Researcher: The surface this nanobody covers is a mostly helical patch, bordered by strands, on a monooxygenase from Pseudomonadota.

The target sequence is: MHILVINFTAETTPEQFDDLVKEDAPVFAAIEGLIHKNFIFNHEEKTYGGVYMFESKAAVKAYMAGDVFKSVVENPEWSDHLVRHYEVHSEASDIQNKIKQSKT

The starting nanobody is: QLQLVETGGGLVKPGGSLRLSCVVSGFKLFLLYMAWVRQAPGKELEWVSDIIPLLDSIYYADSVKGRFTISTDNAKNTLYLQMSSLKPEDTAVYYCARISESGDDTKIYWGQGTQVTVSS

Modelled complex:
């Protein structure tokens, strides 16, 4: 399991951002190997982006070759792109989940 | 606007070495899927090597494996191909390319190319 983090700076209003992410959200349901995306924002700092959970690093590679990723990194109205990727520590993550389940 | 500019080609004897450079403008090279592709006279395009710098993903064609090295200098936004043990069969125009895929289609953004000639 592999995480991709994308951040960028944009001039947008909260209303414009809300419309954008709701319009874009269905696109991510079709992305091969994407488990989910958290759309993230900080209007005060004008920073936006996503935290993507992919099945594998190979799925991240395929995403980075595609049009959706291209549209994010090539958008002329956005700047200061930061892109990072991480392997998930499955054992530690599973410990947390087992503890939460034992409390139900 | 994406721009790709190759330099470093030339005439070299068999067994020699050359370093090709591709200066990338308009986008951060670190985020791109990049390739070196060559075309020999009267031949089809041949995929030489590719790289995704962010993921440390590198590929070499069997015909160049062990002789060619793809690399980047992210501070200079420049892609390199270090070629060694050159053979007459390596004679071609070498293109720097950005690879983009859309559905079933692959879209390639090409540089102008640089000529490499390996001859006695």

How do they meet?

Modeller: The structures are computed, and each change in binding is a prediction rather than a measurement. Numbering is sequential along each chain, not by an antibody scheme. In CDR2, I52, L54 and L55 gather around target M64, while S57 hydrogen-bonds to target K61. In CDR1, F27, L31 and Y33 rest against the target. CDR3 makes mainly polar contacts with target A65, D67, K70 and E74.

Researcher: What does I52R/S102R do?

Modeller: It ranks lower than the start. I52 lies against target K61 and M64, and S102 hydrogen-bonds to target D67. The mutant cannot be placed reliably, so repulsion between R52 and the target's lysine is only a possible cause.

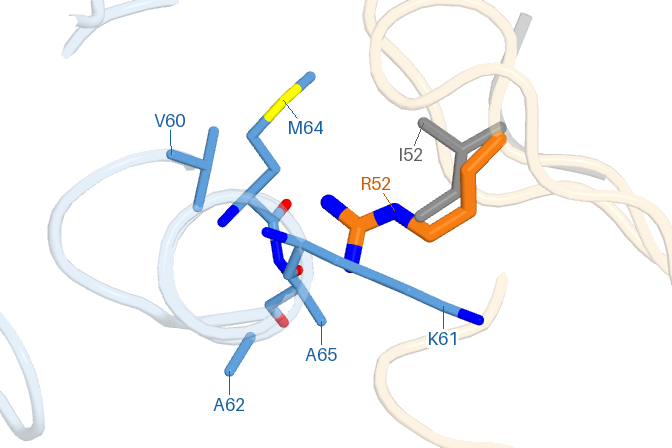
I52R overlaid on the earlier pose near target K61 and M64, with the old side chain gray, the new one orange and target residues blue. Only one of the repeated predictions is pictured each time, with dashes for its possible hydrogen bonds; the discussion ignores those that don't recur across predictions.

Researcher: And I52T/S102F?

Modeller: This also scores below the start, with no dependable pose. Threonine may cover target M64 less well, and phenylalanine lacks serine's hydroxyl for bonding to target D67. Either mutation could be responsible.

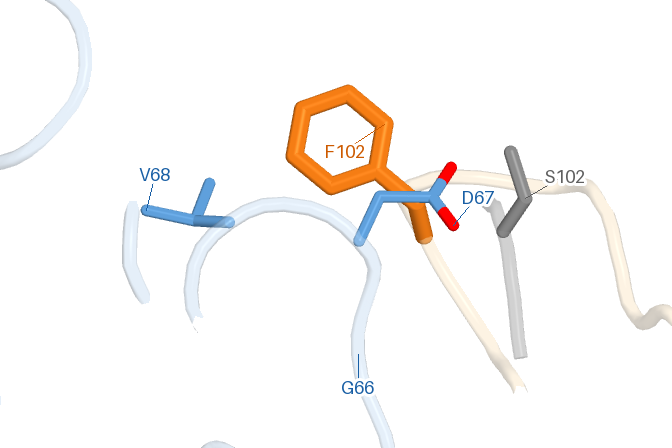
S102F overlaid on the earlier pose, beside target G66, D67 and V68.

Researcher: What about S100I/K107R, in CDR3?

Modeller: That is a large predicted gain, and becomes the best design so far. S100 only grazes the surface, whereas I100 packs against target D67 and K70. Neither residue at 107 holds a steady contact here. Elsewhere, L31 reaches target F69 and D50 forms a salt bridge with target K61, though Y109 loses its hydrogen bond and E101 its packing. Isoleucine plausibly suits the hydrocarbon stem of target K70, but its effect is not isolated.

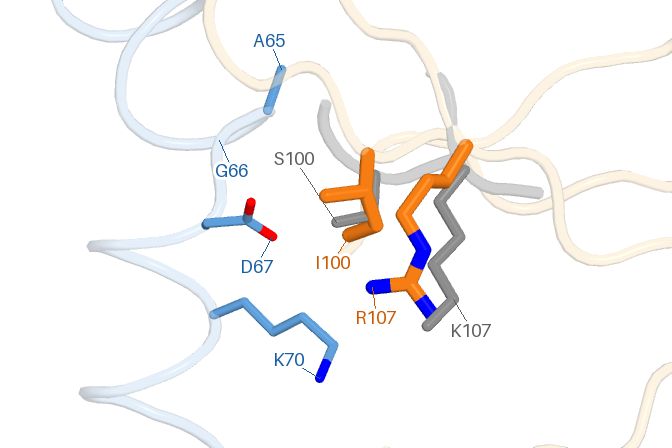
S100I/K107R with target A65, G66, D67 and K70.

Researcher: How does F27G/L54T fare?

Modeller: It ranks lower. Glycine gives up F27's contact with target E74. T54 keeps the backbone hydrogen bond to target H85 and still touches target M64 and V83, but stops packing against the histidine. Both mutations remove nonpolar surface, a likely cost.

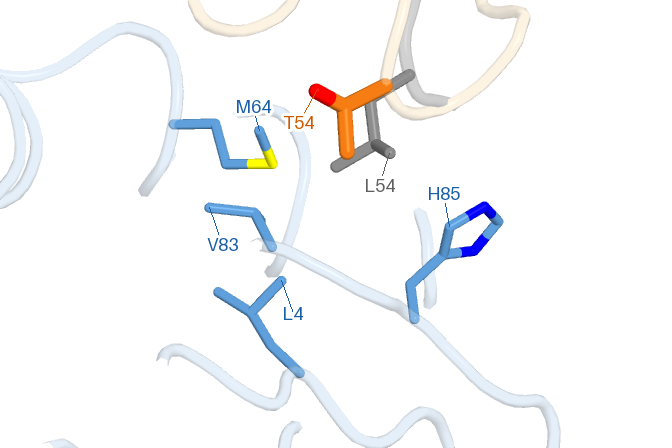
L54T among target L4, M64, V83 and H85.

Researcher: What happens with S57D/S102N?

Modeller: This mutant ranks higher, and both mutations carry forward. D57 turns a hydrogen bond with target K61 into a salt bridge, while D50 loses its bridge to that lysine. N102 keeps a hydrogen bond to target D67, adds another to its backbone and packs against it. Both the matched charge and the amide's longer reach may help.

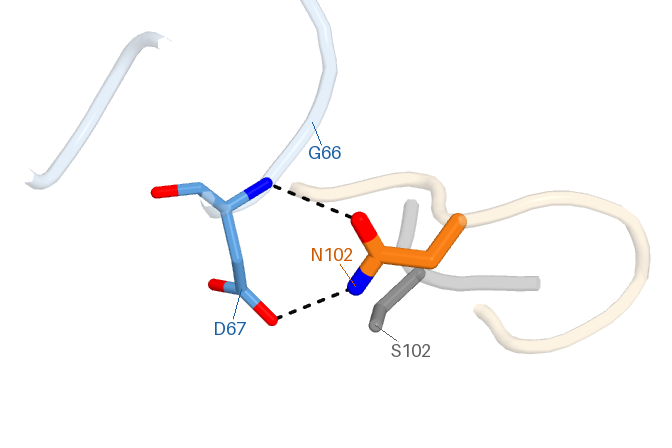
S102N beside target G66 and D67.

Researcher: And E101N/R107L?

Modeller: A predicted loss. In the best design so far, R107 now makes a salt bridge with target D67. Leucine cannot, and N102's hydrogen bonds to that aspartate disappear too. N101 preserves the backbone bond to target A65, so suspicion falls more on position 107.

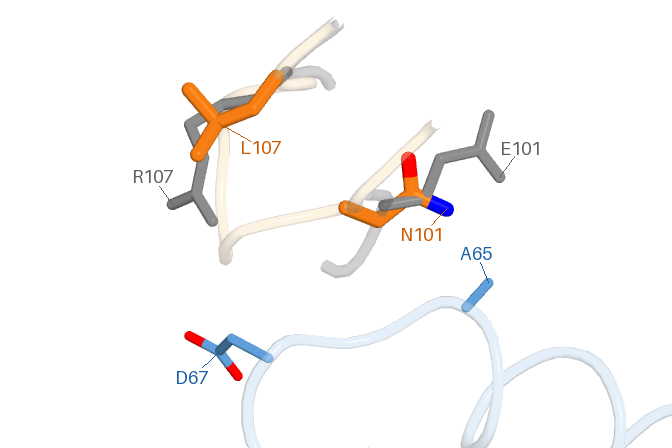
E101N/R107L with target A65 and D67.

Researcher: Where does L55N/Y109Q land?

Modeller: Far below the best design so far. L55 nestles among target K57, V60, K61, M64 and H85, while Y109 has no steady contact. The mutant's placement is uncertain, but a polar amide probably suits that largely nonpolar niche poorly.

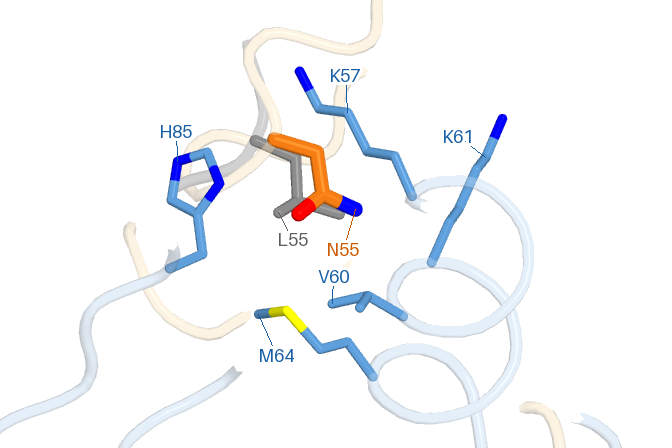
L55N overlaid on the earlier pose, among target K57, V60, K61, M64 and H85.

Researcher: What comes of D57W/I100E?

Modeller: A large predicted loss, with no trustworthy pose. Tryptophan cannot replace D57's salt bridge to target K61, and glutamate puts a charge where I100 lies against target G66 and K70. A nearby lysine does not guarantee that an acid will fit.

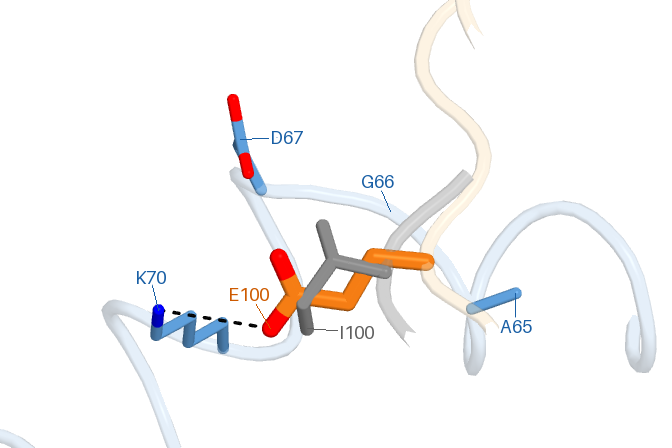
I100E near target G66, D67 and K70.

Researcher: How about N102L/R107K?

Modeller: It ranks lower. L102 still touches target D67 but forfeits asparagine's hydrogen bonds, and K107 does not maintain arginine's salt bridge. That aspartate seems to favor well-placed hydrogen-bond donors, with positive charge alone perhaps insufficient.

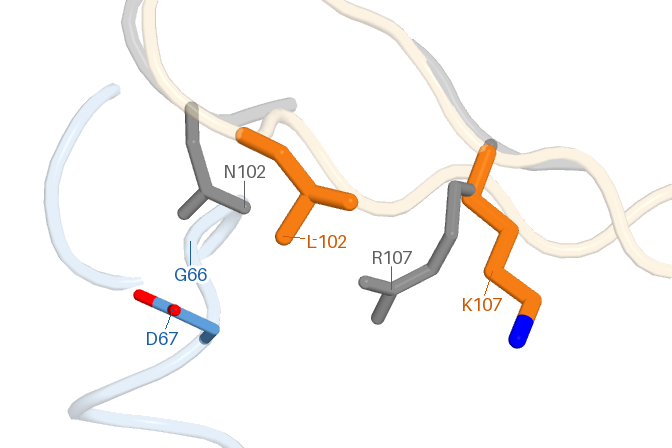
N102L/R107K beside target G66 and D67.

Researcher: And K28P/I100L?

Modeller: The mutant scores below the best design so far. Proline removes the hydrogen bond from K28, in CDR1, to the backbone of target H81. L100 stays against target K70 but leaves target G66. Either loss could matter, as could proline's restriction of the loop.

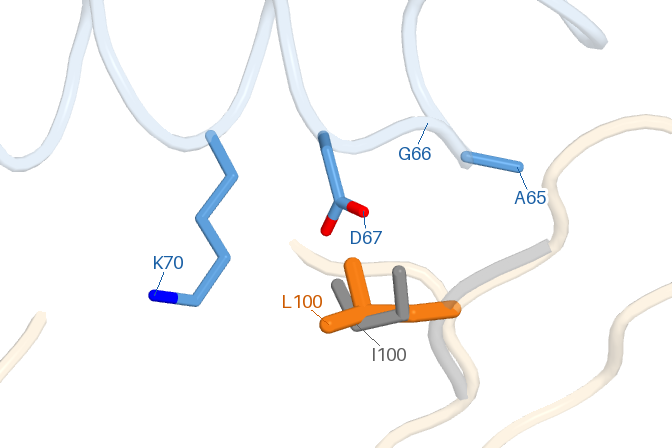
I100L with target G66, D67 and K70.

Researcher: What does I100D/Y109E give?

Modeller: It ranks far lower, and its contacts cannot be read with confidence. Y109 has no steady partner to lose, but aspartate replaces I100's nonpolar surface against target G66 and K70. The added acids might also repel target D67.

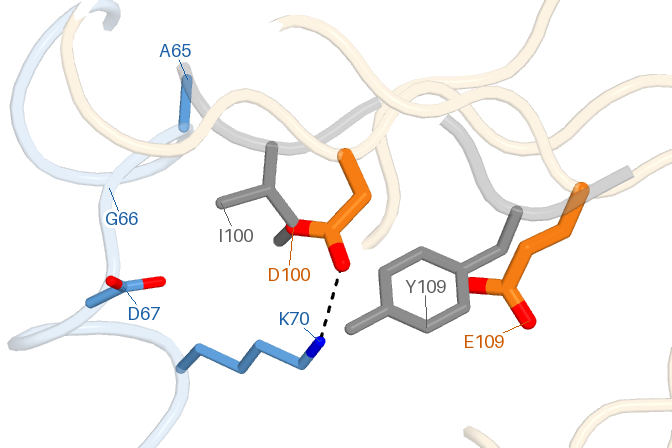
I100D/Y109E with target A65, G66, D67 and K70.

Researcher: What about I52L/I100L?

Modeller: It ranks about level, so neither mutation is kept. L52 covers target K61 and M64 as isoleucine does, L100 again loses target G66, and Y33 gains contact with target K61. These similar side chains may be interchangeable, or small effects may cancel.

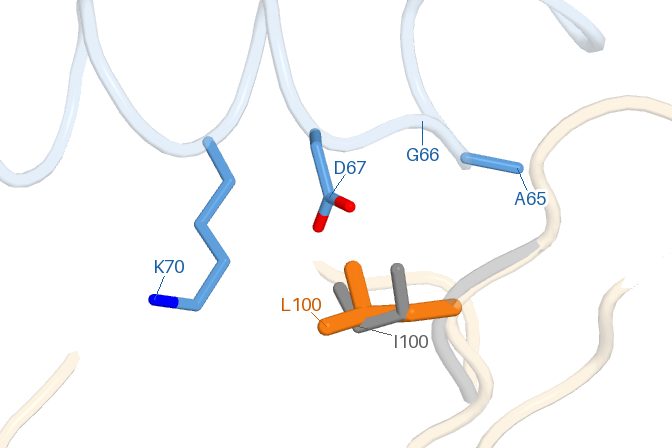
I100L near target A65, G66 and K70.

Researcher: How does L54Y/I99N compare?

Modeller: The predicted loss is large. L54 fits against target M64, V83 and H85, whereas I99, in CDR3, only brushes target A65. No reliable pose emerges, but tyrosine may be too bulky for leucine's place.

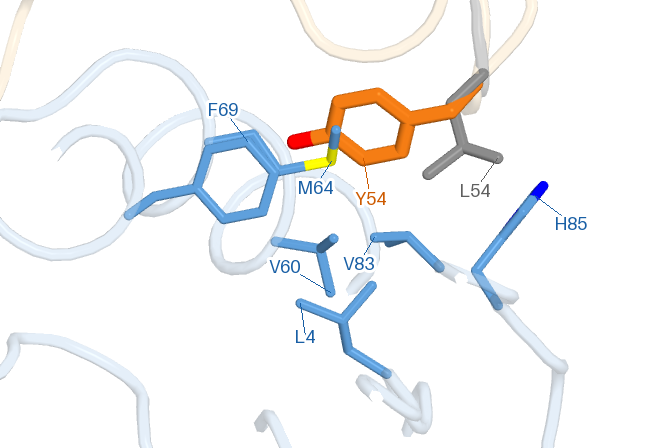
L54Y overlaid on the earlier pose, among target M64, F69, V83 and H85.

Researcher: And Y33T/L54Y?

Modeller: This too ranks far lower, without a settled pose. Threonine may not reach target A65 as Y33 does. L54Y recurs here with a different partner, which strengthens the case against it without isolating it.

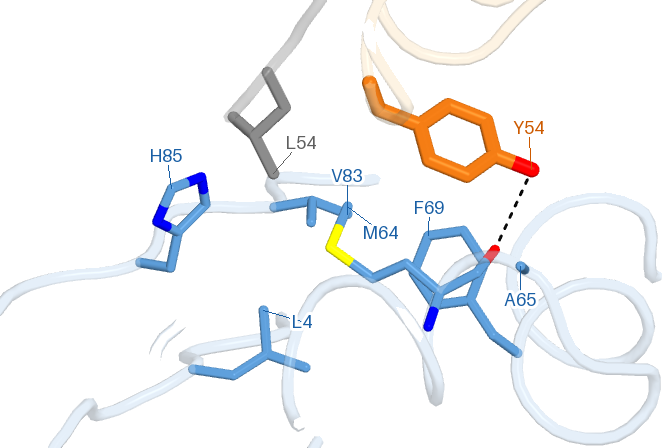
L54Y with target L4, M64, V83 and H85.

Researcher: What is the result of I52L/E101A?

Modeller: It scores above the best design so far and replaces it. L52 retains target K61 and M64, and A101 retains the backbone-to-backbone hydrogen bond with target A65. Y33 gains target K61, while L31 loses target V73. These contacts do not clearly explain the gain. Removing an acid near target D67 might help, although E101N also does that and, paired with R107L, ranks lower.

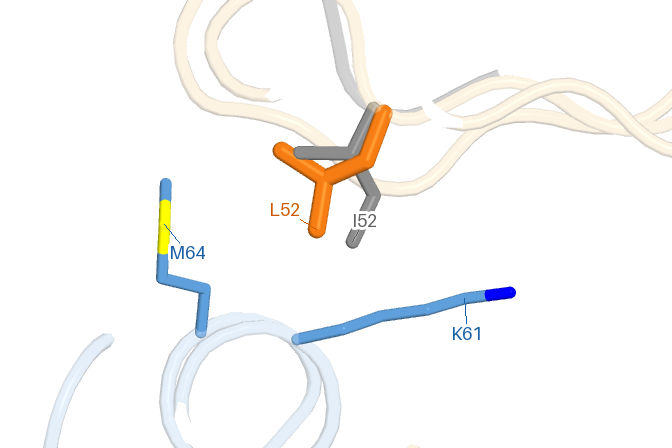
I52L beside target K61 and M64.

Researcher: What follows from L54H/I99L?

Modeller: A large predicted loss, with the mutant's position unresolved. I99 hardly meets the target, though it could shape its loop. Histidine puts a polar ring where L54 meets target M64, V83 and H85. Together with the threonine and tyrosine mutants, this suggests that leucine's shape and nonpolar character both matter.

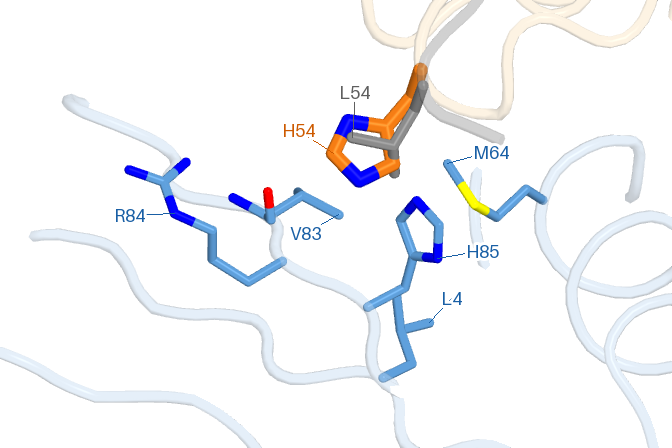
L54H among target L4, M64, V83 and H85.

Researcher: And Y33G/L52N?

Modeller: That ranks far lower. Y33 rests on target K61 and A65, and L52 on target K61 and M64. The new contacts are uncertain, but deleting the ring and making its neighbor polar probably strips nonpolar cover from this helix.

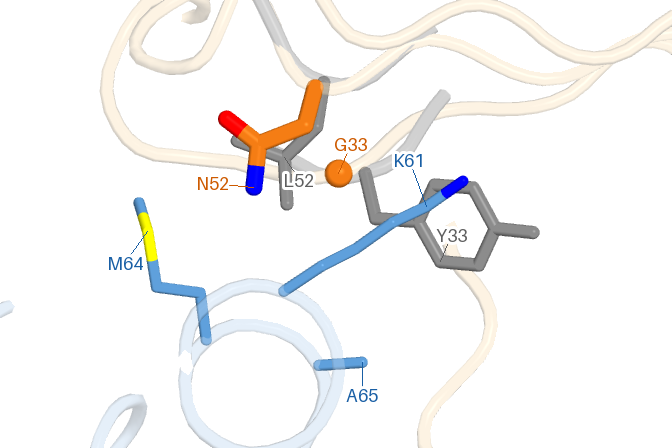
Y33G/L52N with target K61, M64 and A65.

Researcher: How does Y33P/D57T do?

Modeller: It scores far below the best design so far. P33 keeps target A65 and trades target K61 for M64. T57 still touches target K61 but loses the salt bridge, and a new one from D50 apparently does not compensate. Proline may also strain the CDR1 backbone.

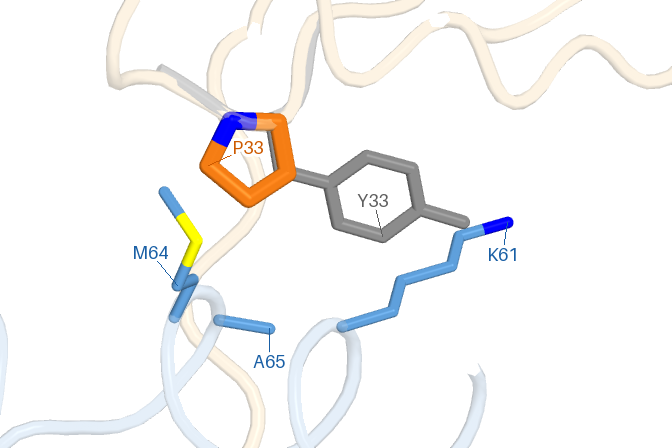
Y33P near target K61, M64 and A65.

Researcher: What about L32R/R98Q?

Modeller: It is a predicted loss. Unlike L32, which scarcely reaches the target, R32 bonds to the backbone of target M64 and lies against target K70. However, Q98 loses R98's salt bridge to target E74 and its packing on target K70, and F27 and I100 also lose packing. The new contacts seem not to repay the old.

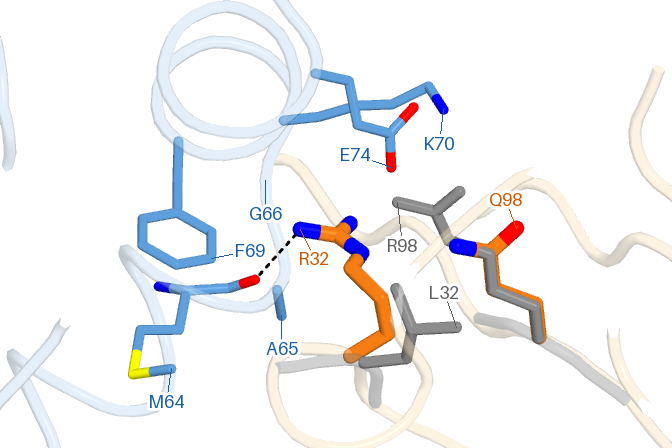
L32R/R98Q with target M64, K70 and E74.

Researcher: Which design is best overall?

Modeller: The one carrying I52L/S57D/S100I/E101A/S102N/K107R. It ranks far higher than the start, with a confidently predicted interface.

Its sequence is: QLQLVETGGGLVKPGGSLRLSCVVSGFKLFLLYMAWVRQAPGKELEWVSDILPLLDDIYYADSVKGRFTISTDNAKNTLYLQMSSLKPEDTAVYYCARIIANGDDTRIYWGQGTQVTVSS

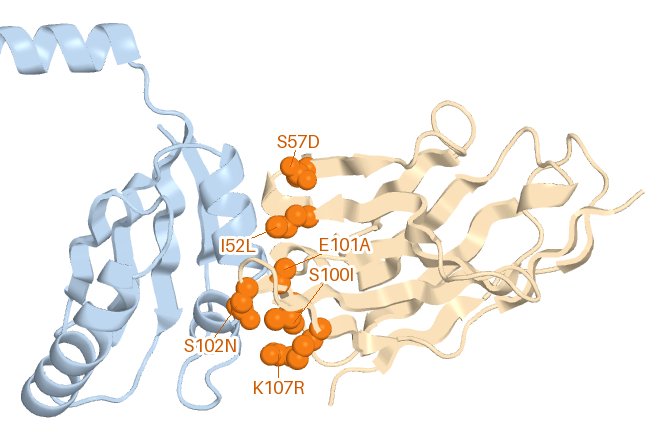
The whole final complex, with the target pale blue, the binder pale orange and side chains that differ from the start as orange spheres.

Researcher: So what does this target want from a binder?

Modeller: The predictions favor a nonpolar center around target M64: leucines at binder positions 54 and 55, leucine or isoleucine at 52, and Y33 alongside. F27 and L31 extend the packing, and an aliphatic side chain at 100 covers target K70.

Around that center, they favor matched polar partners: D57 for target K61, R98 for target E74, and N102 with R107 for target D67. Binder position 101 bonds through its backbone, so alanine suffices.

They disfavor rings at binder position 54, polar replacements at 52, 54 or 55, acids at 100, removing Y33's ring and giving up those salt bridges. Because the mutations come in pairs, each single-position preference remains an inference.